The target was a bacterial L-rhamnose 1-epimerase, an enzyme that interconverts the α and β forms of rhamnose.

Target sequence: MANIQRFGSVSKVKPEKLEYYKKLHANPWPQINSMIKECNIQNYSIYYNDGYLFTYFEYIGNDYEADMAKMASDPETQRWWAECIPCLNPLSDDGPWLNMERVYRLD

The binder was a 122-residue nanobody, numbered sequentially here rather than by an antibody scheme.

Starting sequence: QWQLVESGGGLVQAGGSLRLSCTASGFDLGDFDIGWYRQTAGNEREWVAFIFPIGYTKYADSVKGRFTISRDNAKNTVYLQMNSLKPEDTAVYYCAAYDARYYFDGSMKVYWGQGTPVTVSS

The two are predicted to dock like this:
């Protein structure tokens, strides 16, 4: 039986960076998409409303820490994050994204 | 215990230079994405520059060509060389270390220094 971990997160985007952020994600670099899939992430979506960004993704791998370490060490991913992180206006100083508690799920 | 300490700030005349340092203790900066930020009173922190483990760097448009970020892993230190300083560069400068392993899931820790003030007089 597949073990699916599901993640929901929230942040904000800087108003002056919103169009650039959308442009980046409308045509992501191909290596970024490949690395995300290689790291066992699926159904990854980013939604925008009124300054807020919401993400959802699923992790279907067996070793989350190892997959995330692989992604973090990838040179193209590091360049991609250099473009994305400055666009964000995070809700706290603890990181770019804030995890949300899941309060409902239906198969 | 994990710490970041900035140093090298001070008062400088417009057109001058300063080099800021950000030194870590308790962890290896070489494994982290390192950023410099700055903040003026009443405003949100503004991103200035990043350096990544592979040595890739990125700068805000407002500082391109004037500021250079670099790393000395043997000293566990990241530098921000600031040249051709302008009065609008006046701010408290912070370094931040990002544990990018958790970028996607909202548990990414960012470690902040206490800041080093820079004043650029006209």
């Amino acid at each position: 039986m597949a073990n699916i971990q599901r993640f929901g997160s929230v942040s904000k985007v800087k108003p002056e960076k919103l169009e650039y952020y959308k442009k980046l994600h409308a045509n992501p670099w191909p290596q970024i998409n490949s690395m995300i899939k290689e790291c066992n992430i699926q159904n990854y979506s980013i939604y925008y409303n009124d300054g807020y960004l919401f993400t959802y993704f699923e992790y279907i791998g067996n070793d989350y820490e190892a997959d995330m370490a692989k992604m973090a060490s990838d040179p193209e991913t590091q360049r991609w994050w250099a473009e994305c992180i400055p666009c964000l206006n995070p809700l706290s100083d603890d990181g770019p994204w804030l995890n949300m508690e899941r309060v409902y799920r239906l198969d | 215990q994990w710490q970041l300490v900035e140093s090298g700030g001070g008062l400088v005349q417009a057109g001058g230079s300063l080099r800021l340092s950000c030194t870590a203790s308790g962890f290896d900066l070489g494994d982290f994405d390192i950023g410099w930020y700055r903040q003026t009173a009443g405003n949100e922190r503004e991103w200035v520059a990043f350096i990544f483990p592979i040595g890739y760097t990125k700068y805000a448009d407002s500082v391109k060509g004037r500021f250079t970020i670099s790393r000395d892993n043997a000293k566990n230190t990241v530098y921000l060389q600031m040249n051709s300083l302008k009065p609008e560069d006046t701010a408290v400068y912070y370094c931040a270390a990002y544990d990018a392993r958790y970028y996607f899931d909202g548990s990414m820790k960012v470690y902040w220094g206490q800041g080093t003030p820079v004043t650029v007089s006209s």

The site on the target comprised a helical stretch from Y64 to P86, a loop running through D93 to N99, and a hydrophobic recess around Y44, F57 and M71. All structures, and every gain, loss or lack of change in binding, were computed rather than measured. Each round edited the reference, meaning the best nanobody so far.

Round 1 changed F to P at position 52, Y to D at 103 and K to R at 109. Binder F52 had rested on target Q78 and A82, and Y103 on W81, I85 and P96, while K109 grazed D94. The mutant's predicted classification was strongly affinity-reducing. No reliable pose emerged, plausibly because two aromatic rings were lost and a charge faced a hydrophobic surface.

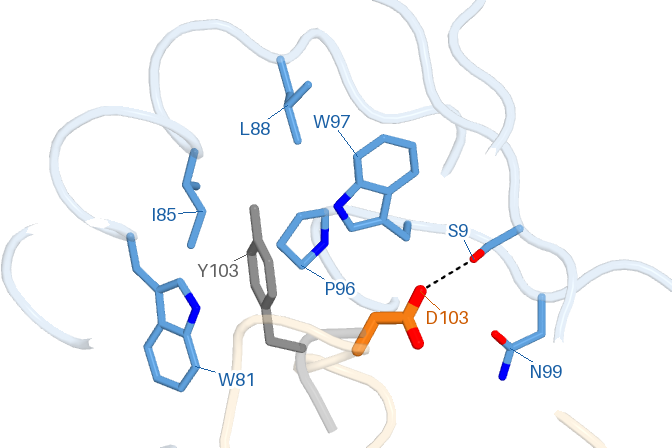
Y to D at position 103, with the old side chain gray, the new one orange, and target residues including W81, I85 and P96 blue. These views use one predicted model apiece and draw its polar contacts as dashes; only those that persist from model to model count as bonds in the text.

Round 2 changed I to N at position 54, which had touched target P75 and Q78. By the model's account, this likely enhanced binding, and the variant became the reference. N54 hydrogen-bonded to Q78, suggesting that an amide suited this polar neighbor.

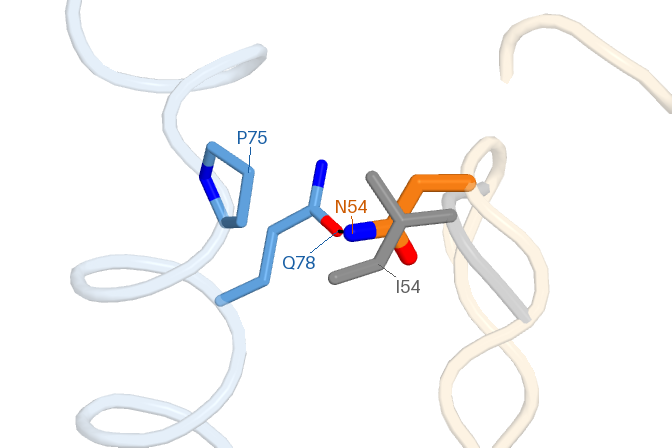
I to N at position 54, beside target P75 and Q78.

Round 3 changed F to Y at position 50, A to W at 100 and D to V at 105. F50 had covered target A82, I85 and P86, A100 had met W81, and D105 had touched F7 and hydrogen-bonded to Y64 and N99. When these edits were modeled, the complex was greatly destabilized. The nanobody could not be placed confidently, perhaps owing to crowding or a lost side-chain hydrogen bond.

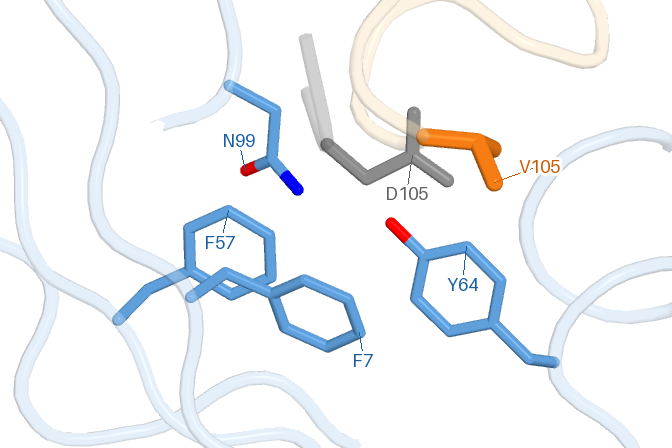
D to V at position 105, near target F7, Y64 and N99.

Round 4 changed Y to R at position 98, F to L at 104 and V to A at 110. Y98 had skimmed target I85 and P96, F104 had contacted I36, I41, Y44, F57 and M71, and V110 had shared a backbone hydrogen bond with D94. The prediction classed the mutant as affinity-enhancing, and all three edits were kept. R98 hydrogen-bonded to the backbone of target D93 and D94, L104 retained Y44, F57 and M71, and A110 still held D94. Binder G106 gained a backbone bond to target N99. Arginine plausibly suited the acidic loop, though its share was not isolated.

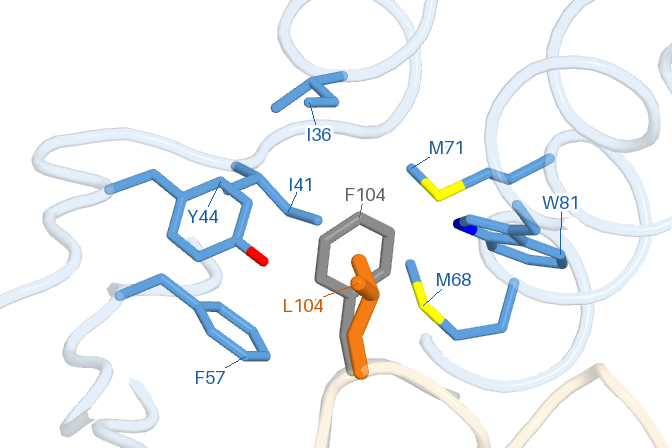
F to L at position 104, among target Y44, F57 and M71.

Round 5 changed F to P at position 52, R to G at 101 and G to Y at 106. F52 had lain against target Q78 and A82, R101 had salt-bridged E65 and touched M68 and A69, and G106 had bonded to N99. The model indicated that binding likely fell sharply. It gave no dependable pose, and the proline and glycine changes may have distorted the binding loops.

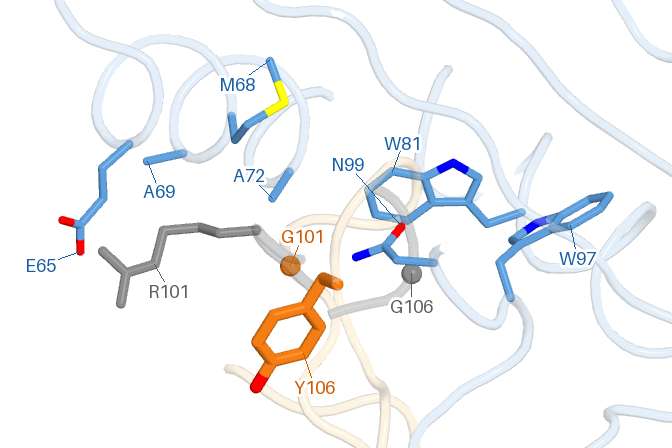
R to G at position 101 and G to Y at 106, with target E65, M68 and N99.

Round 6 changed P to I at position 53, Y to H at 56 and L to D at 104. P53 had brushed target Q78, Y56 had touched R79 and A82, and L104 had occupied the recess. Once modeled, the complex was much less stable. Its pose was uncertain, but burying aspartate among hydrophobic residues was a probable cost.

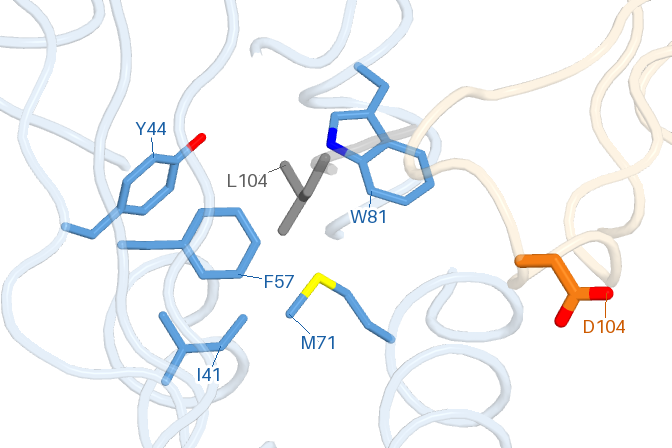
L to D at position 104, overlaid on the reference pose near target Y44, F57 and M71.

Round 7 changed R to W at position 98, G to N at 106 and S to D at 107. R98 had bonded to target D93 and D94, and G106 to N99, which S107 only grazed. The mutant's computed classification was strongly affinity-reducing. W98 scarcely reached target I85, N106 lay against W97, L98 and N99, and D107 remained peripheral. The lost hydrogen bonds, along with binder R101's lost salt bridge, probably outweighed the new contacts.

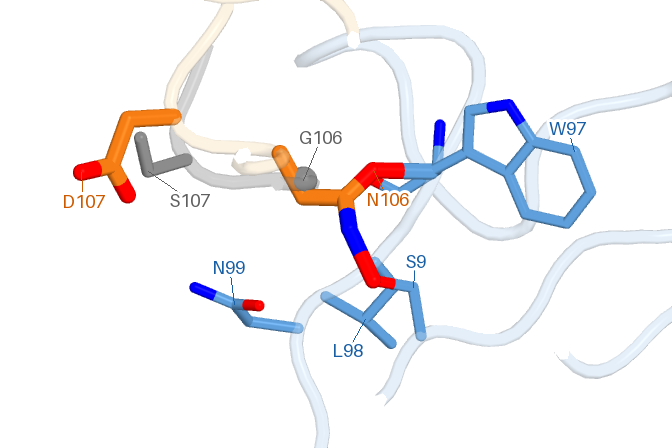
G to N at position 106 and S to D at 107, near target W97, L98 and N99.

Round 8 changed Y to I at position 56 and M to F at 108. Y56 had contacted target R79 and A82, while M108 lay on D94 and G95. According to the model, binding likely weakened greatly. I56 kept only R79, and F108 hardly met D94. Binder R45 and R98 both lost their bonds to target D93, so the rigid ring may have disturbed the fit against that loop.

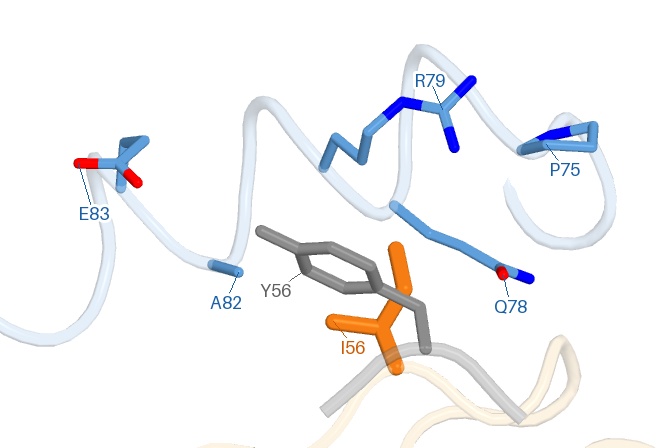
Y to I at position 56, beside target R79 and A82.

Round 9 changed A to M at position 100 and M to G at 108. A100 had just reached target A72 and W81, and M108 had covered D94 and G95. When the pair was modeled, the complex was stabilized, and both edits entered the reference. M100 and binder L104 now pressed against target W81, while G108 made little contact. Better coverage of the tryptophan likely repaid what was surrendered at the loop.

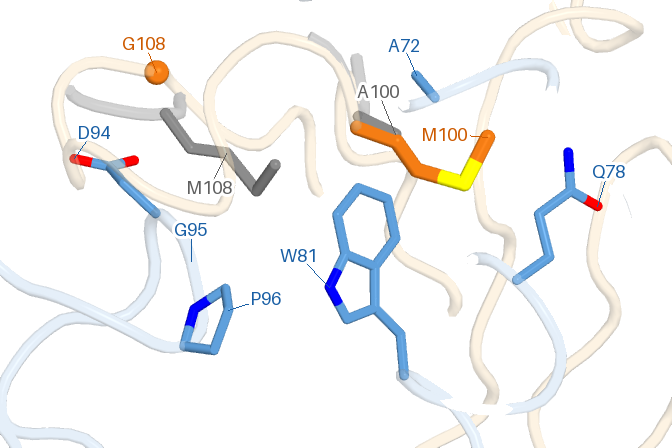
A to M at position 100 and M to G at 108, with target W81, D94 and G95.

Round 10 changed D to L at position 33, M to L at 100 and S to L at 107. D33 had lacked a steady partner, M100 had touched target W81, and S107 had skimmed N99. The mutant was predicted to be affinity-enhancing and became the reference. L33 brushed target I85, L100 kept W81, and L107 settled on N99. Binder R98 and Y103 gained hydrogen bonds to target G95 and W97, respectively, although R101 and Y102 lost their bonds to E65. A closer fit along the target loop may explain the gain.

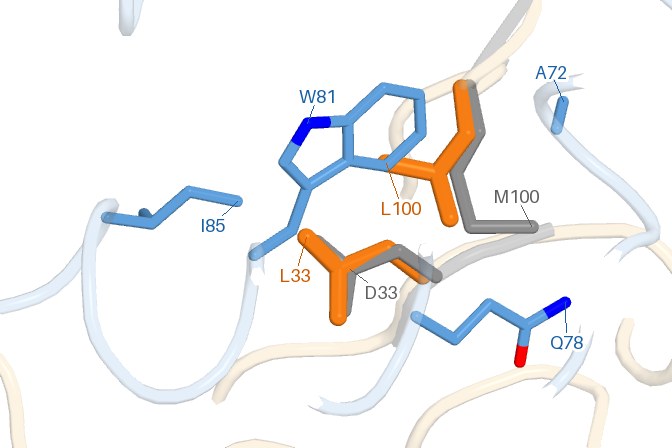
M to L at position 100 and D to L at 33, near target W81 and I85.

Round 11 changed N to L at position 54, Y to I at 56 and D to S at 105. N54 had engaged target Q78, Y56 had touched R79, and D105 had contacted F7, S9, Y64 and N99. The model suggested that binding was likely about the same. L54 kept a backbone bond to Q78 and added P75, I56 met Q78 and R79, and S105 retained F7 and N99. Extra nonpolar contact may have offset lost hydrogen bonds.

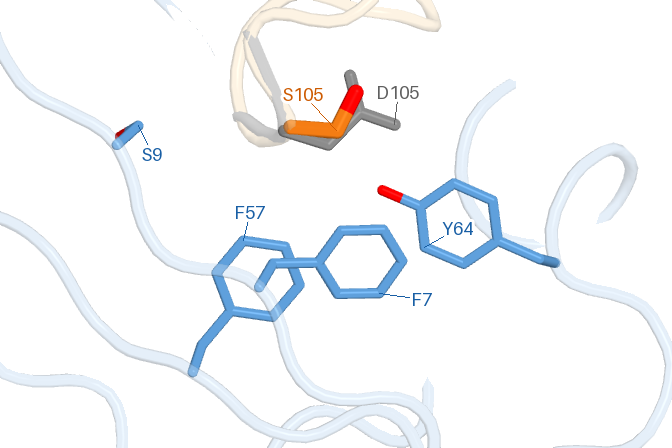
D to S at position 105, near target F7, S9 and Y64.

Round 12 changed F to I at position 50, which had covered target I85 and P86, and L to F at 100, which had touched W81. In the model, the complex was severely destabilized. No trustworthy pose remained to show why, though either side chain may have been the wrong shape for its patch.

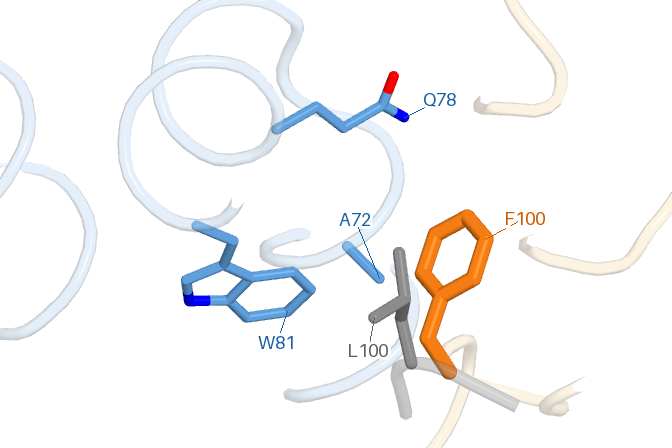
L to F at position 100, with target A72, Q78 and W81.

Round 13 changed F to W at position 52, R to V at 101 and K to T at 109. F52 had met target Q78, W81 and A82, R101 had lain along M68 and A69, and K109 had touched D94. The prediction classed this mutant as strongly affinity-reducing. T109 kept D94, but W52 lost W81 and V101 had no stable contact, probably being too short to reach the helix.

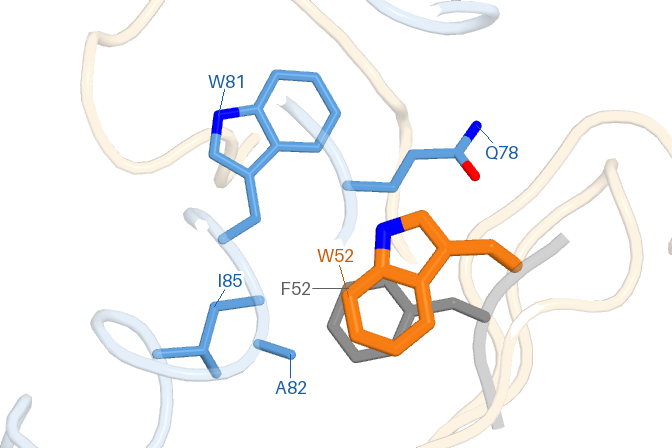
F to W at position 52, beside target Q78, W81 and A82.

Round 14 changed R to Y at position 98, L to W at 100 and R to S at 101. R98 had bonded to the backbone of target D93 and G95, L100 had touched W81, and R101 had met M68 and A69. From what the model said, binding likely diminished greatly. The pose shifted: Y98 lay on target P96, W100 spread across M68, A69, A72 and W81, and S101 made only glancing contact. Binder Y103 lost target W81, suggesting that the added bulk displaced existing interactions.

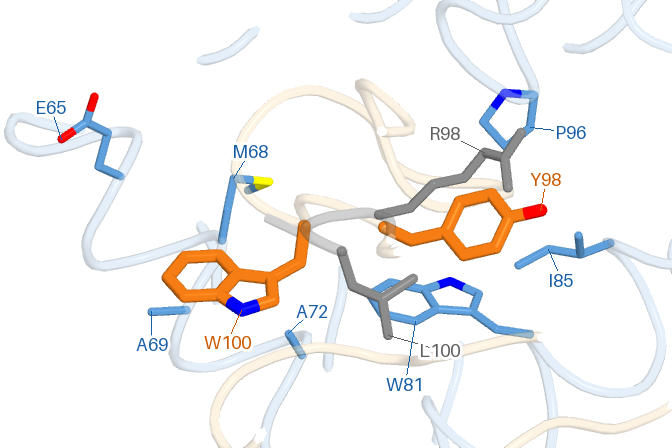
L to W at position 100 and R to Y at 98, with target M68, W81 and P96.

Round 15 changed F to I at position 52, Y to I at 56 and G to D at 106. F52 had contacted target Q78, W81 and A82, Y56 had touched R79, and G106 had paired with the N99 backbone. When modeled, the complex was far less stable. D106 hydrogen-bonded to N99 and I56 kept R79, but I52 retained only Q78, and binder Y103 lost target W97. The new bonds apparently could not replace the aromatic contacts.

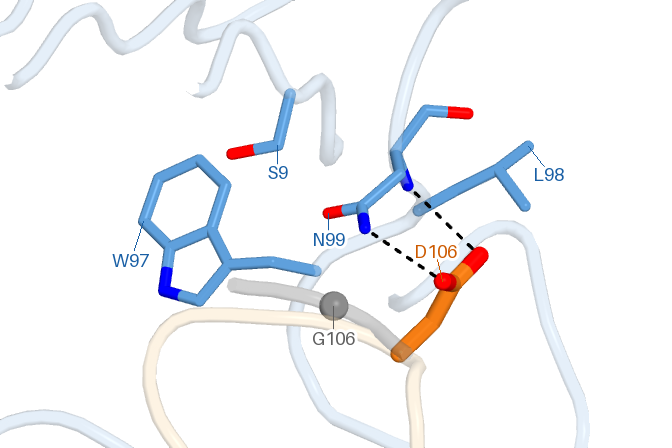
G to D at position 106, near target W97, L98 and N99.

Round 16 changed only D to S at position 105, which had touched target F7 and hydrogen-bonded to S9, Y64 and N99. The predicted classification was affinity-neutral, and the reference stood. S105 kept F7 and the backbone bond to N99, implying that the bonds to S9 and Y64 added little overall.

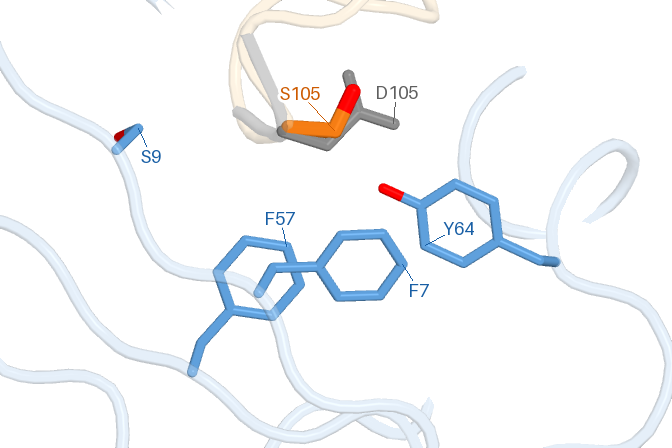
D to S at position 105, with target F7, S9, F57 and Y64.

Round 17 changed Y to K at position 102, D to G at 105 and G to I at 106. Y102 had grazed target E65, D105 had met F7, S9, Y64 and N99, and G106 had bonded to N99. By the model's estimate, binding likely diminished. K102 found no steady partner, G105 kept N99, and I106 moved to target F7 and Y64. Binder L104 lost target Y44 and M71, so the rearranged loop may have drawn it partly out of the recess.

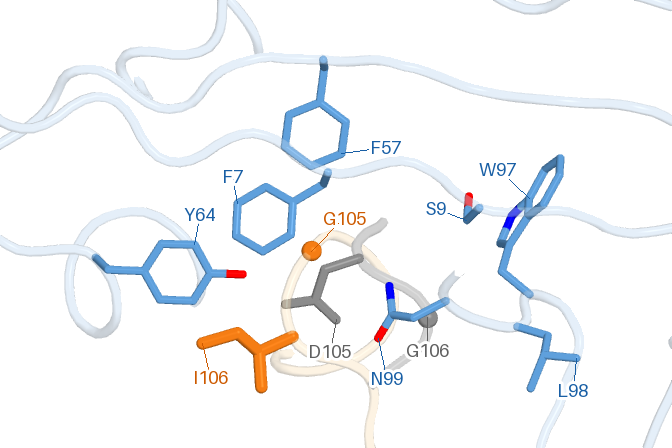
D to G at position 105 and G to I at 106, near target F7, Y64 and N99.

The best design was the round 10 reference, carrying L33, N54, R98, L100, L104, L107, G108 and A110. It was predicted to bind far better than the start, with a confidently modeled interface.

Final sequence: QWQLVESGGGLVQAGGSLRLSCTASGFDLGDFLIGWYRQTAGNEREWVAFIFPNGYTKYADSVKGRFTISRDNAKNTVYLQMNSLKPEDTAVYYCAARDLRYYLDGLGKAYWGQGTPVTVSS

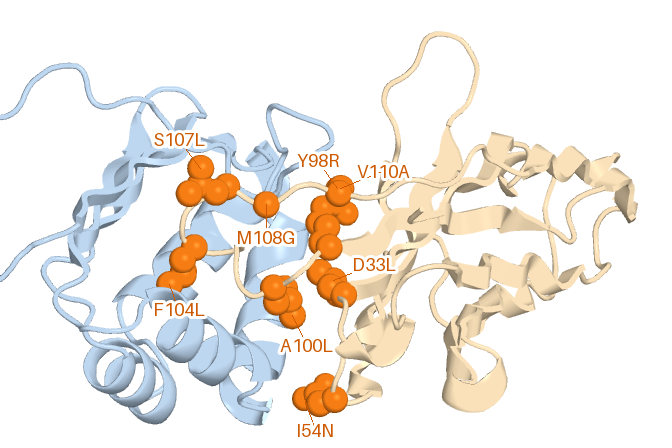
The final complex, with the target pale blue, the binder pale orange, and side chains differing from the start as orange spheres.

Overall, the predictions favored a hydrophobic center on the binder: L104 in the recess, leucine or methionine at 100 against target W81, and aromatic F50, F52 and Y103 over the surface around target W81, I85 and P86. Around it, they favored R45, R98 and W112 holding the target's D93 loop, N54 beside target Q78, and the long R101 along target M68 and A69. Glycine suited position 106, which paired with the backbone of target N99, while 105 tolerated serine. Variants with aspartate at 103 or 104, an aromatic residue at 100 or 108, or any replacement of F50, F52, R98, R101 or G106 were disfavored. Only positions 54 and 105 were edited alone, so the other preferences remained inferences from combined edits.